# Side-chain changes in a minibinder against a Maf family protein

An arginine stands just past the end of a β-strand in the target, a Maf family protein from Pseudomonadota. The starting 69-residue minibinder paired its first strand with that one and reached neighbouring helices and loops. All structures and binding outcomes described here were computed, and none was measured in an assay.

Target: MSKEKLVLASKSAARRAMLENAGVAFEVRVAGVDEDAIKARSRDLDAAALAVRLAEAKALAVSRDDEAAWVLGSDQTLAFDGGLISKAKTLEAARGRLKSMRGKTHHLHSGAALAVKGQVVWSGVDTVQMRMRDFSEAFL

Starting binder: MVYDAIAKRATYSDGSTGLYIIGFDSESEIIIMYEPGDAPKRMFRPGDKEYDDWKKRALSDDDDDVYIV

Each mutant was made from, and compared with, the best design so far, called the incumbent. All changes were in the binder.

## 1. A39P

In simulations of the complex, the A39P mutant was predicted to bind more favorably than the starting design, and it became the incumbent. Like alanine, proline at this loop position rested on the target's Q76, so the gain may reflect a stiffer loop.

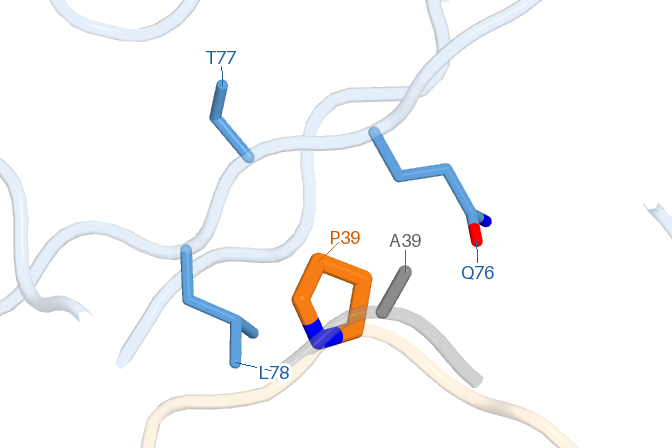
A39P beside target Q76, T77 and L78, with old side chains gray, new ones orange and target residues blue. Here and below, any dashes link polar atoms that lie close in one sampled model; the text counts only contacts that most of the models share.

## 2. Y3F, I21D, P40E

Following Y3F, I21D and P40E, the target was predicted to be bound far worse. F3 preserved the first strand's contacts, and E40 exchanged target L108 for a hydrogen bond to S12. In the second strand, D21 kept target M132 but lost L98, plausibly because a carboxylate suits that nonpolar surface poorly.

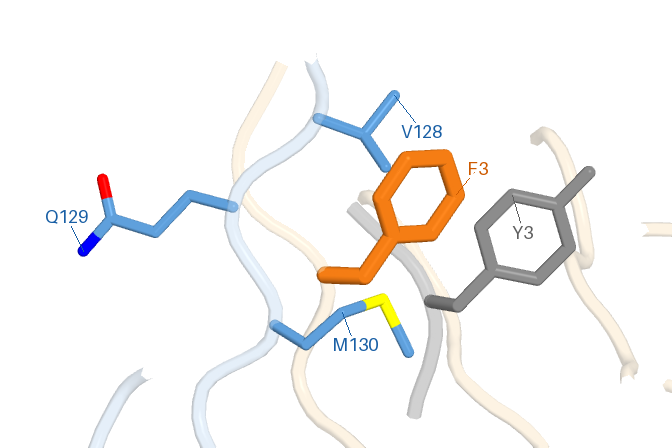
Y3F beside target V128, Q129 and M130.

## 3. Y3T, A5W, I21M

In the Y3T, A5W, I21M mutant, the modelled association was far weaker, with no reliable placement. Threonine removed the ring covering target V128 and M130, while tryptophan may have crowded the backbone pairing with R131 and R133. Neither effect was separable from that of I21M.

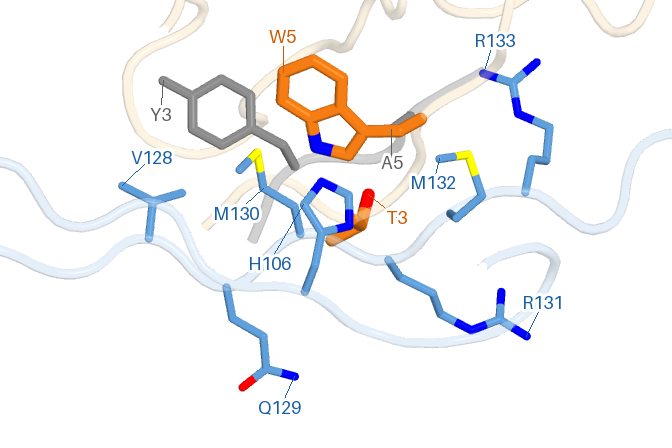
A5W and Y3T along target V128 to R133.

## 4. I21D

For I21D alone, predicted affinity fell steeply, and no dependable pose emerged. Isoleucine had lain against target L98 and M132, where burying a charge was probably costly. This change could suffice to explain mutant 2.

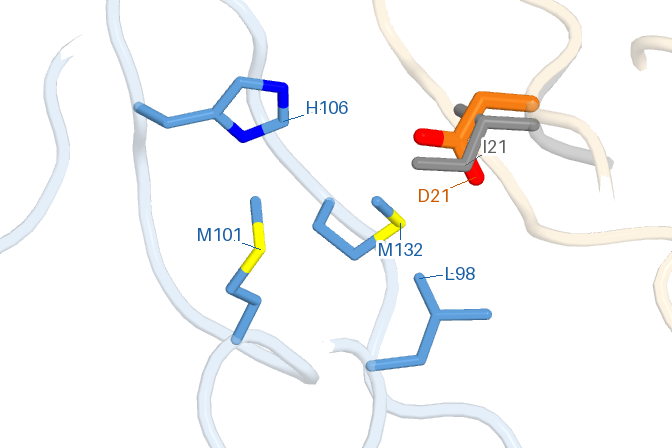
I21D near target L98 and M132.

## 5. A7W, Y34M, G37F

Computed engagement of the target by the A7W, Y34M, G37F mutant waned. W7 additionally reached target L140, and F37 lay among L78, I85 and L98. However, the backbone hydrogen bond from position 37 to target K87 disappeared, as did the hydrogen bond from 34 to H106, and binder L19 and I21 left target L98. Added bulk apparently did not repay these losses.

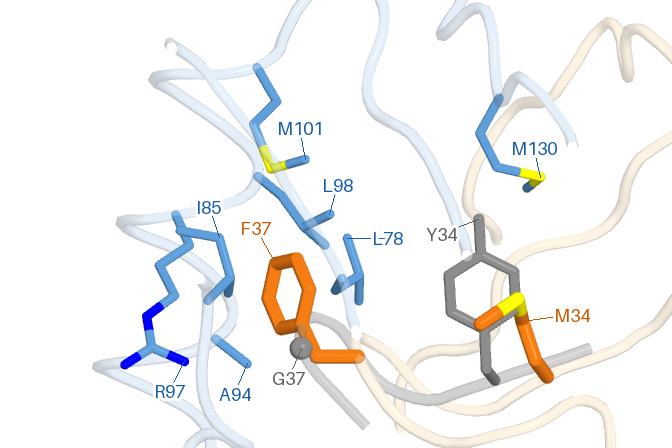
G37F and Y34M near target L78, I85, L98 and M130.

## 6. A7G, R9Y, Y34W

In simulations, the A7G, R9Y, Y34W mutant was predicted to bind far less favorably and could not be placed reliably. Glycine removed a methyl group facing target L98, F135 and F139, while tyrosine replaced an arginine hydrogen-bonded to the F139 backbone. Tryptophan enlarged the ring beside target H106. Any could have contributed.

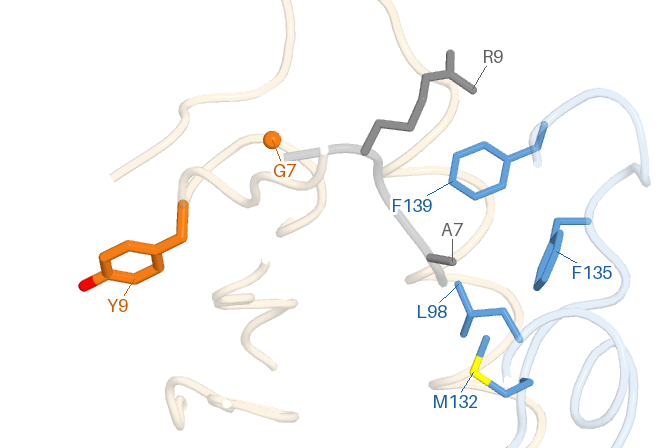
A7G and R9Y, superposed on the earlier pose, near target L98, F135 and F139.

## 7. A5F, I6W, P39L

Following A5F, I6W and P39L, predicted binding was much poorer, and the pose was uncertain. Large rings entered the strand running along target R131 to R133, possibly obstructing the pairing, while the loop lost its proline beside target Q76.

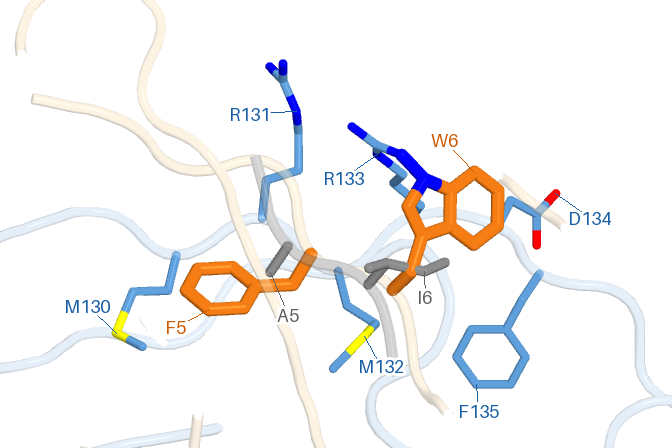
A5F and I6W beside target M130 to F135.

## 8. I6K, I21V, P36N

In the I6K, I21V, P36N mutant, the computed association was far weaker, with no settled arrangement. Lysine put a positive charge where isoleucine had touched target R133. The other changes may have thinned the nonpolar cover of target L98.

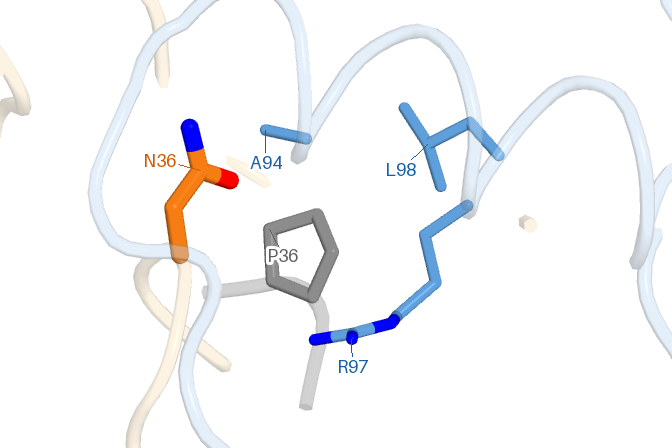
P36N, superposed on the earlier pose, near target A94, R97 and L98.

## 9. L19Y, P36E, P40E

For the L19Y, P36E, P40E mutant, predicted affinity rose, making it the incumbent. In the second strand, Y19 retained leucine's contacts with the target helix spanning L91 to L98 and traded F139 for L140. E36 formed a salt bridge with target R97 and a hydrogen bond to the A88 backbone. E40 left target L108 for S12 and the A13 backbone. Both ring packing and polar pairing may have helped.

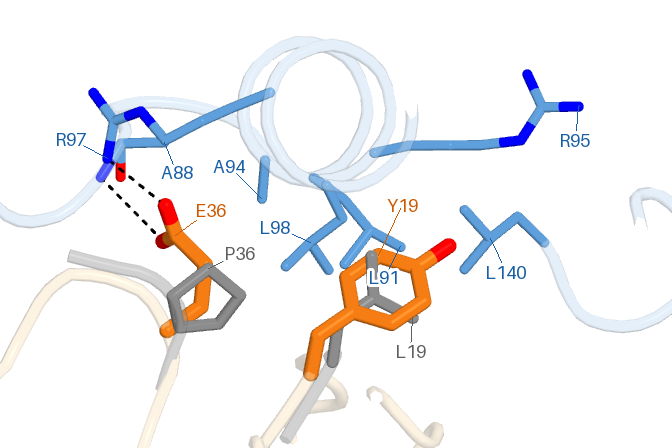
L19Y and P36E near target A88, L91, R97 and L140.

## 10. I6D, K8N, D61Q

Modelled engagement by the I6D, K8N, D61Q mutant waned sharply, leaving no trustworthy pose. I6 had rested on target R133 and F135, and K8 on F139, and shorter polar side chains probably served those rings poorly. Glutamine also lacked the charge behind D61's salt bridge with target R133.

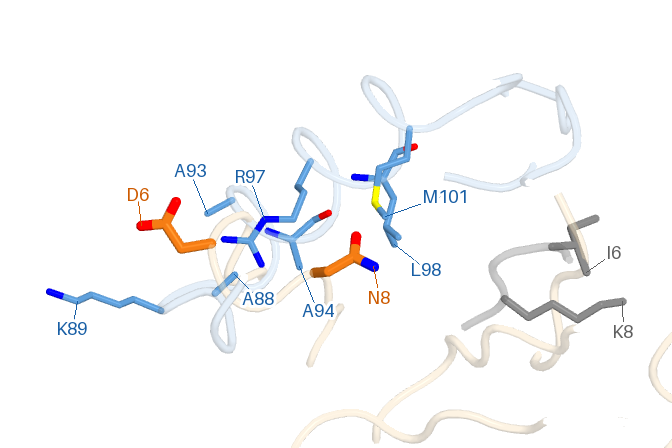
I6D and K8N, superposed on the earlier pose, with target A88, A94, R97 and L98.

## 11. D63P

In simulations, the D63P mutant was predicted to bind about as favorably as the incumbent, which was retained. Proline touched target F139 as aspartate had, although binder K8 lost that contact. This loop position apparently did not require a charge.

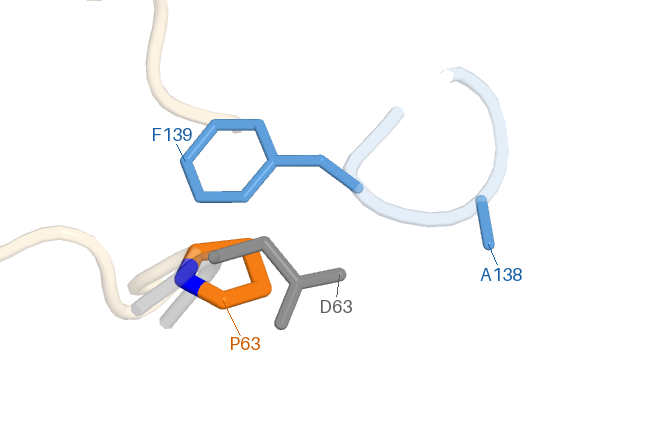
D63P beside target A138 and F139.

## 12. Y34W

Following Y34W, the target was predicted to be bound far worse. In the third strand, tryptophan still hydrogen-bonded to target H106 but exchanged L108 and M130 for L78. The adjacent binder loop lost contacts with target T77, K87 and L98, suggesting that the larger ring disturbed it.

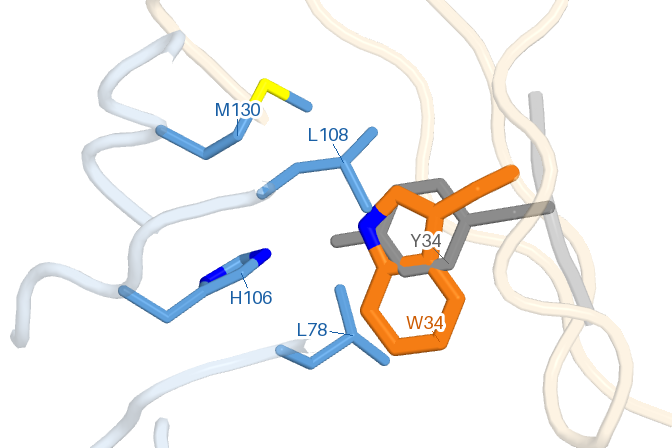
Y34W among target L78, H106, L108 and M130.

## 13. Y3F, T17E, K41N

In the Y3F, T17E, K41N mutant, the modelled association was stronger, and this design became the incumbent. F3 kept tyrosine's contacts, position 17 still only grazed target L91, and N41 gave up lysine's hydrogen bond to target S110. Binder M1 and Y34 regained target V128 and L78, respectively, while E36 lost its bond to A88. These shifts did not clearly explain the gain.

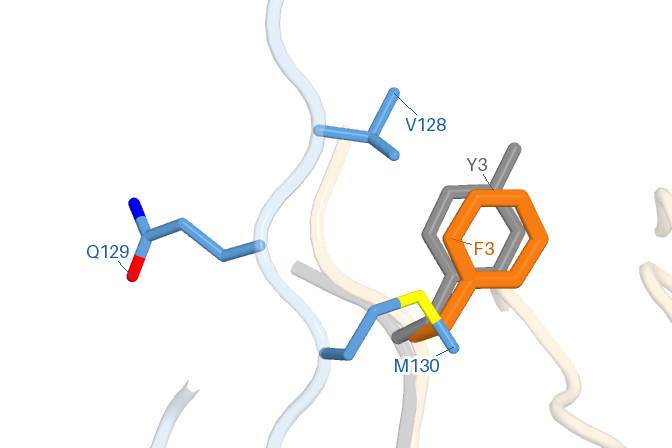
Y3F against target V128, Q129 and M130.

## 14. R9L, G18A, D62L

For the R9L, G18A, D62L mutant, predicted affinity fell. L9 reached target L91, which A18 merely brushed, and L62 met target R133. Despite new salt bridges to target R131 and R133, binder I6 and A7 both left target F135, perhaps the costlier event.

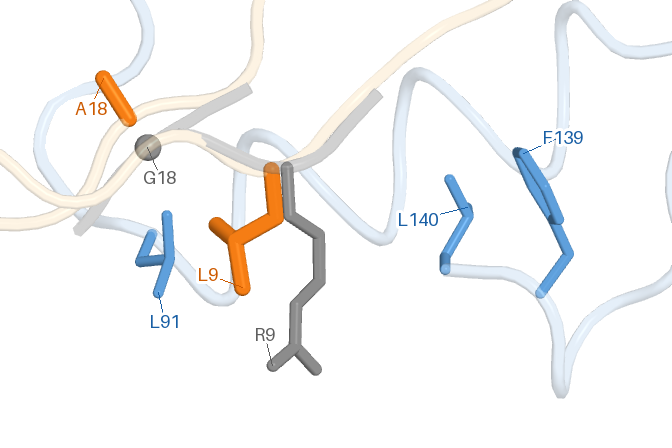
R9L and G18A near target L91, F139 and L140.

## 15. I21D

Computed engagement by the I21D mutant of the current incumbent again dropped steeply, with no credible placement. Isoleucine now lay mainly against target M132, yet the site still appeared too nonpolar for aspartate.

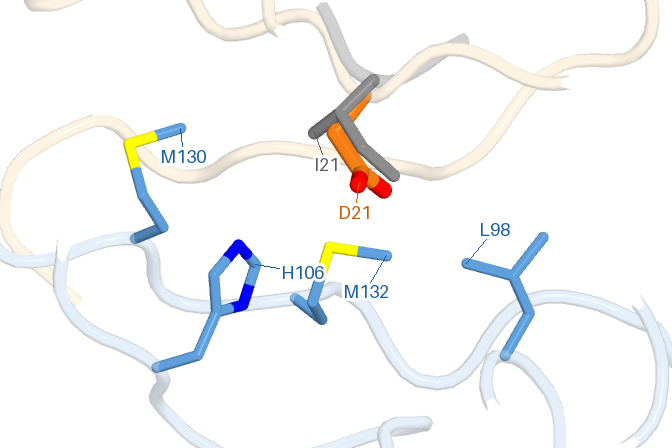
I21D, superposed on the earlier pose, near target L98, M130 and M132.

## 16. D4E, A5S, R9L

In simulations, the D4E, A5S, R9L mutant was predicted to bind far less favorably. E4 lost aspartate's salt bridge to target R133, S5 hydrogen-bonded to H106, and L9 met L91 and R95. The binder shifted and its M1 unpaired from target Q129, so the new contacts may have come at the expense of strand alignment.

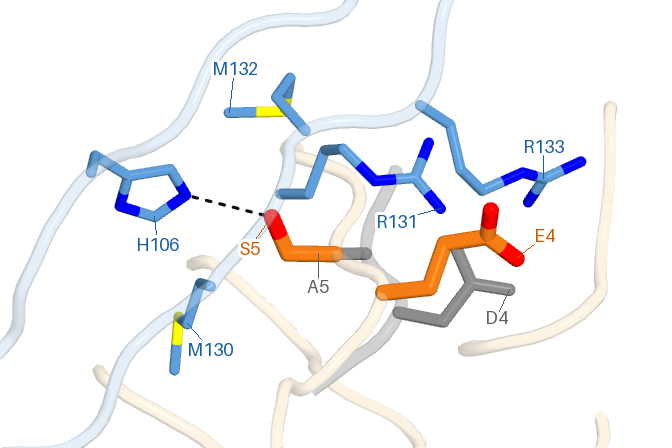
A5S and D4E near target H106, M130 and R133.

## 17. V2A, E40D, A58G

Following V2A, E40D and A58G, predicted binding was much poorer, and the pose was unresolved. Side chains facing target Q129, R131 and S12 were shortened. Glycine may also have loosened the binder helix whose backbone bonded to target R133.

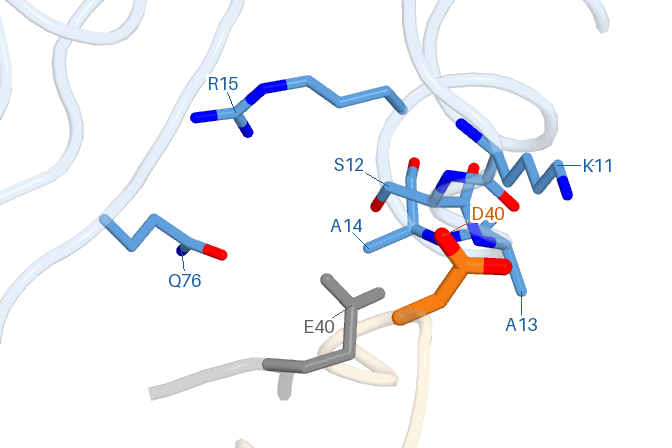
E40D, superposed on the earlier pose, near target S12, A13 and A14.

## 18. I32L, E35A, D61H

In the I32L, E35A, D61H mutant, the computed association was far weaker. L32 stayed on target M130, but the salt bridges from position 35 to target K87 and from 61 to R133 vanished, along with G37's backbone bond to K87. Losing these polar anchors was the likeliest cause.

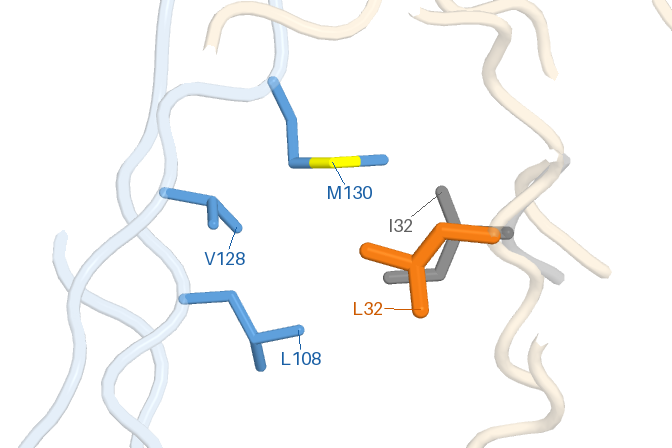
I32L near target L108, V128 and M130.

## 19. V2T

For the V2T mutant, predicted affinity stayed about level, and the incumbent stood. Threonine, branched like valine, kept the packing against target Q129 and R131.

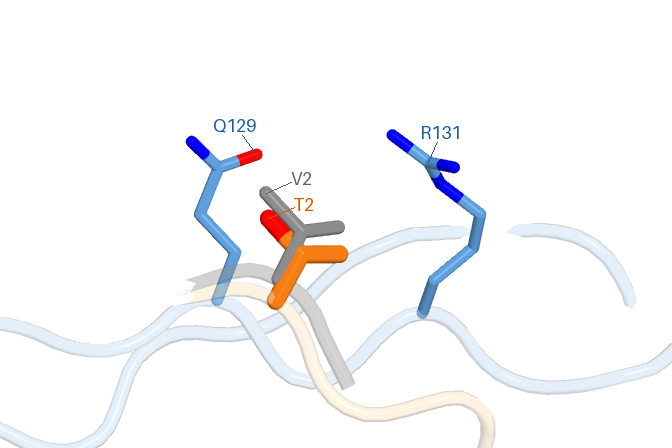
V2T beside target Q129 and R131.

## What the predictions favored

The best design was mutant 13, carrying Y3F, T17E, L19Y, P36E, A39P, P40E and K41N. It was predicted to bind far better than the start, with a confidently modelled interface.

Final binder: MVFDAIAKRATYSDGSEGYYIIGFDSESEIIIMYEEGDPENRMFRPGDKEYDDWKKRALSDDDDDVYIV

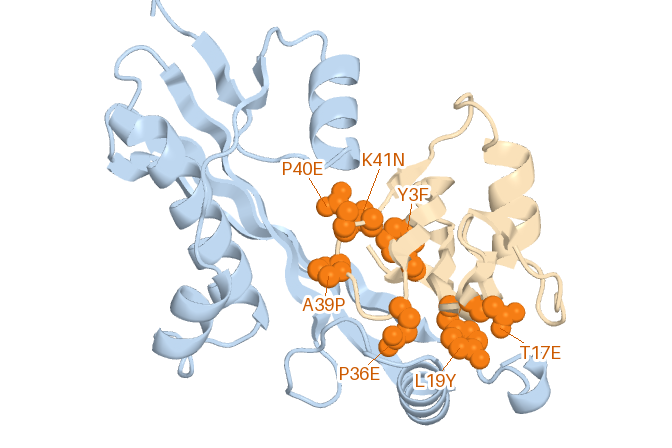
The final complex, with the target pale blue, the binder pale orange and side chains differing from the start as orange spheres.

The predictions favored a first strand paired with target Q129, R131 and R133, bearing a ring at position 3, alanine at 5 and nonpolar residues at 6 and 7 against target F135. The best design also placed Y19 along the target helix, I21 on M132, Y34 beside H106 and P39 on Q76. Its acidic residues met the target's basic ones: D4 and D61 at R133, E35 at K87 and E36 at R97. Positions 2 and 63 tolerated threonine and proline, respectively.

The clearest changes to avoid were aspartate at 21 and tryptophan at 34, each strongly disfavored alone. On weaker evidence from combined changes, the predictions also disfavored bulk at 5, the loss of G37 and the removal of the acidic anchors.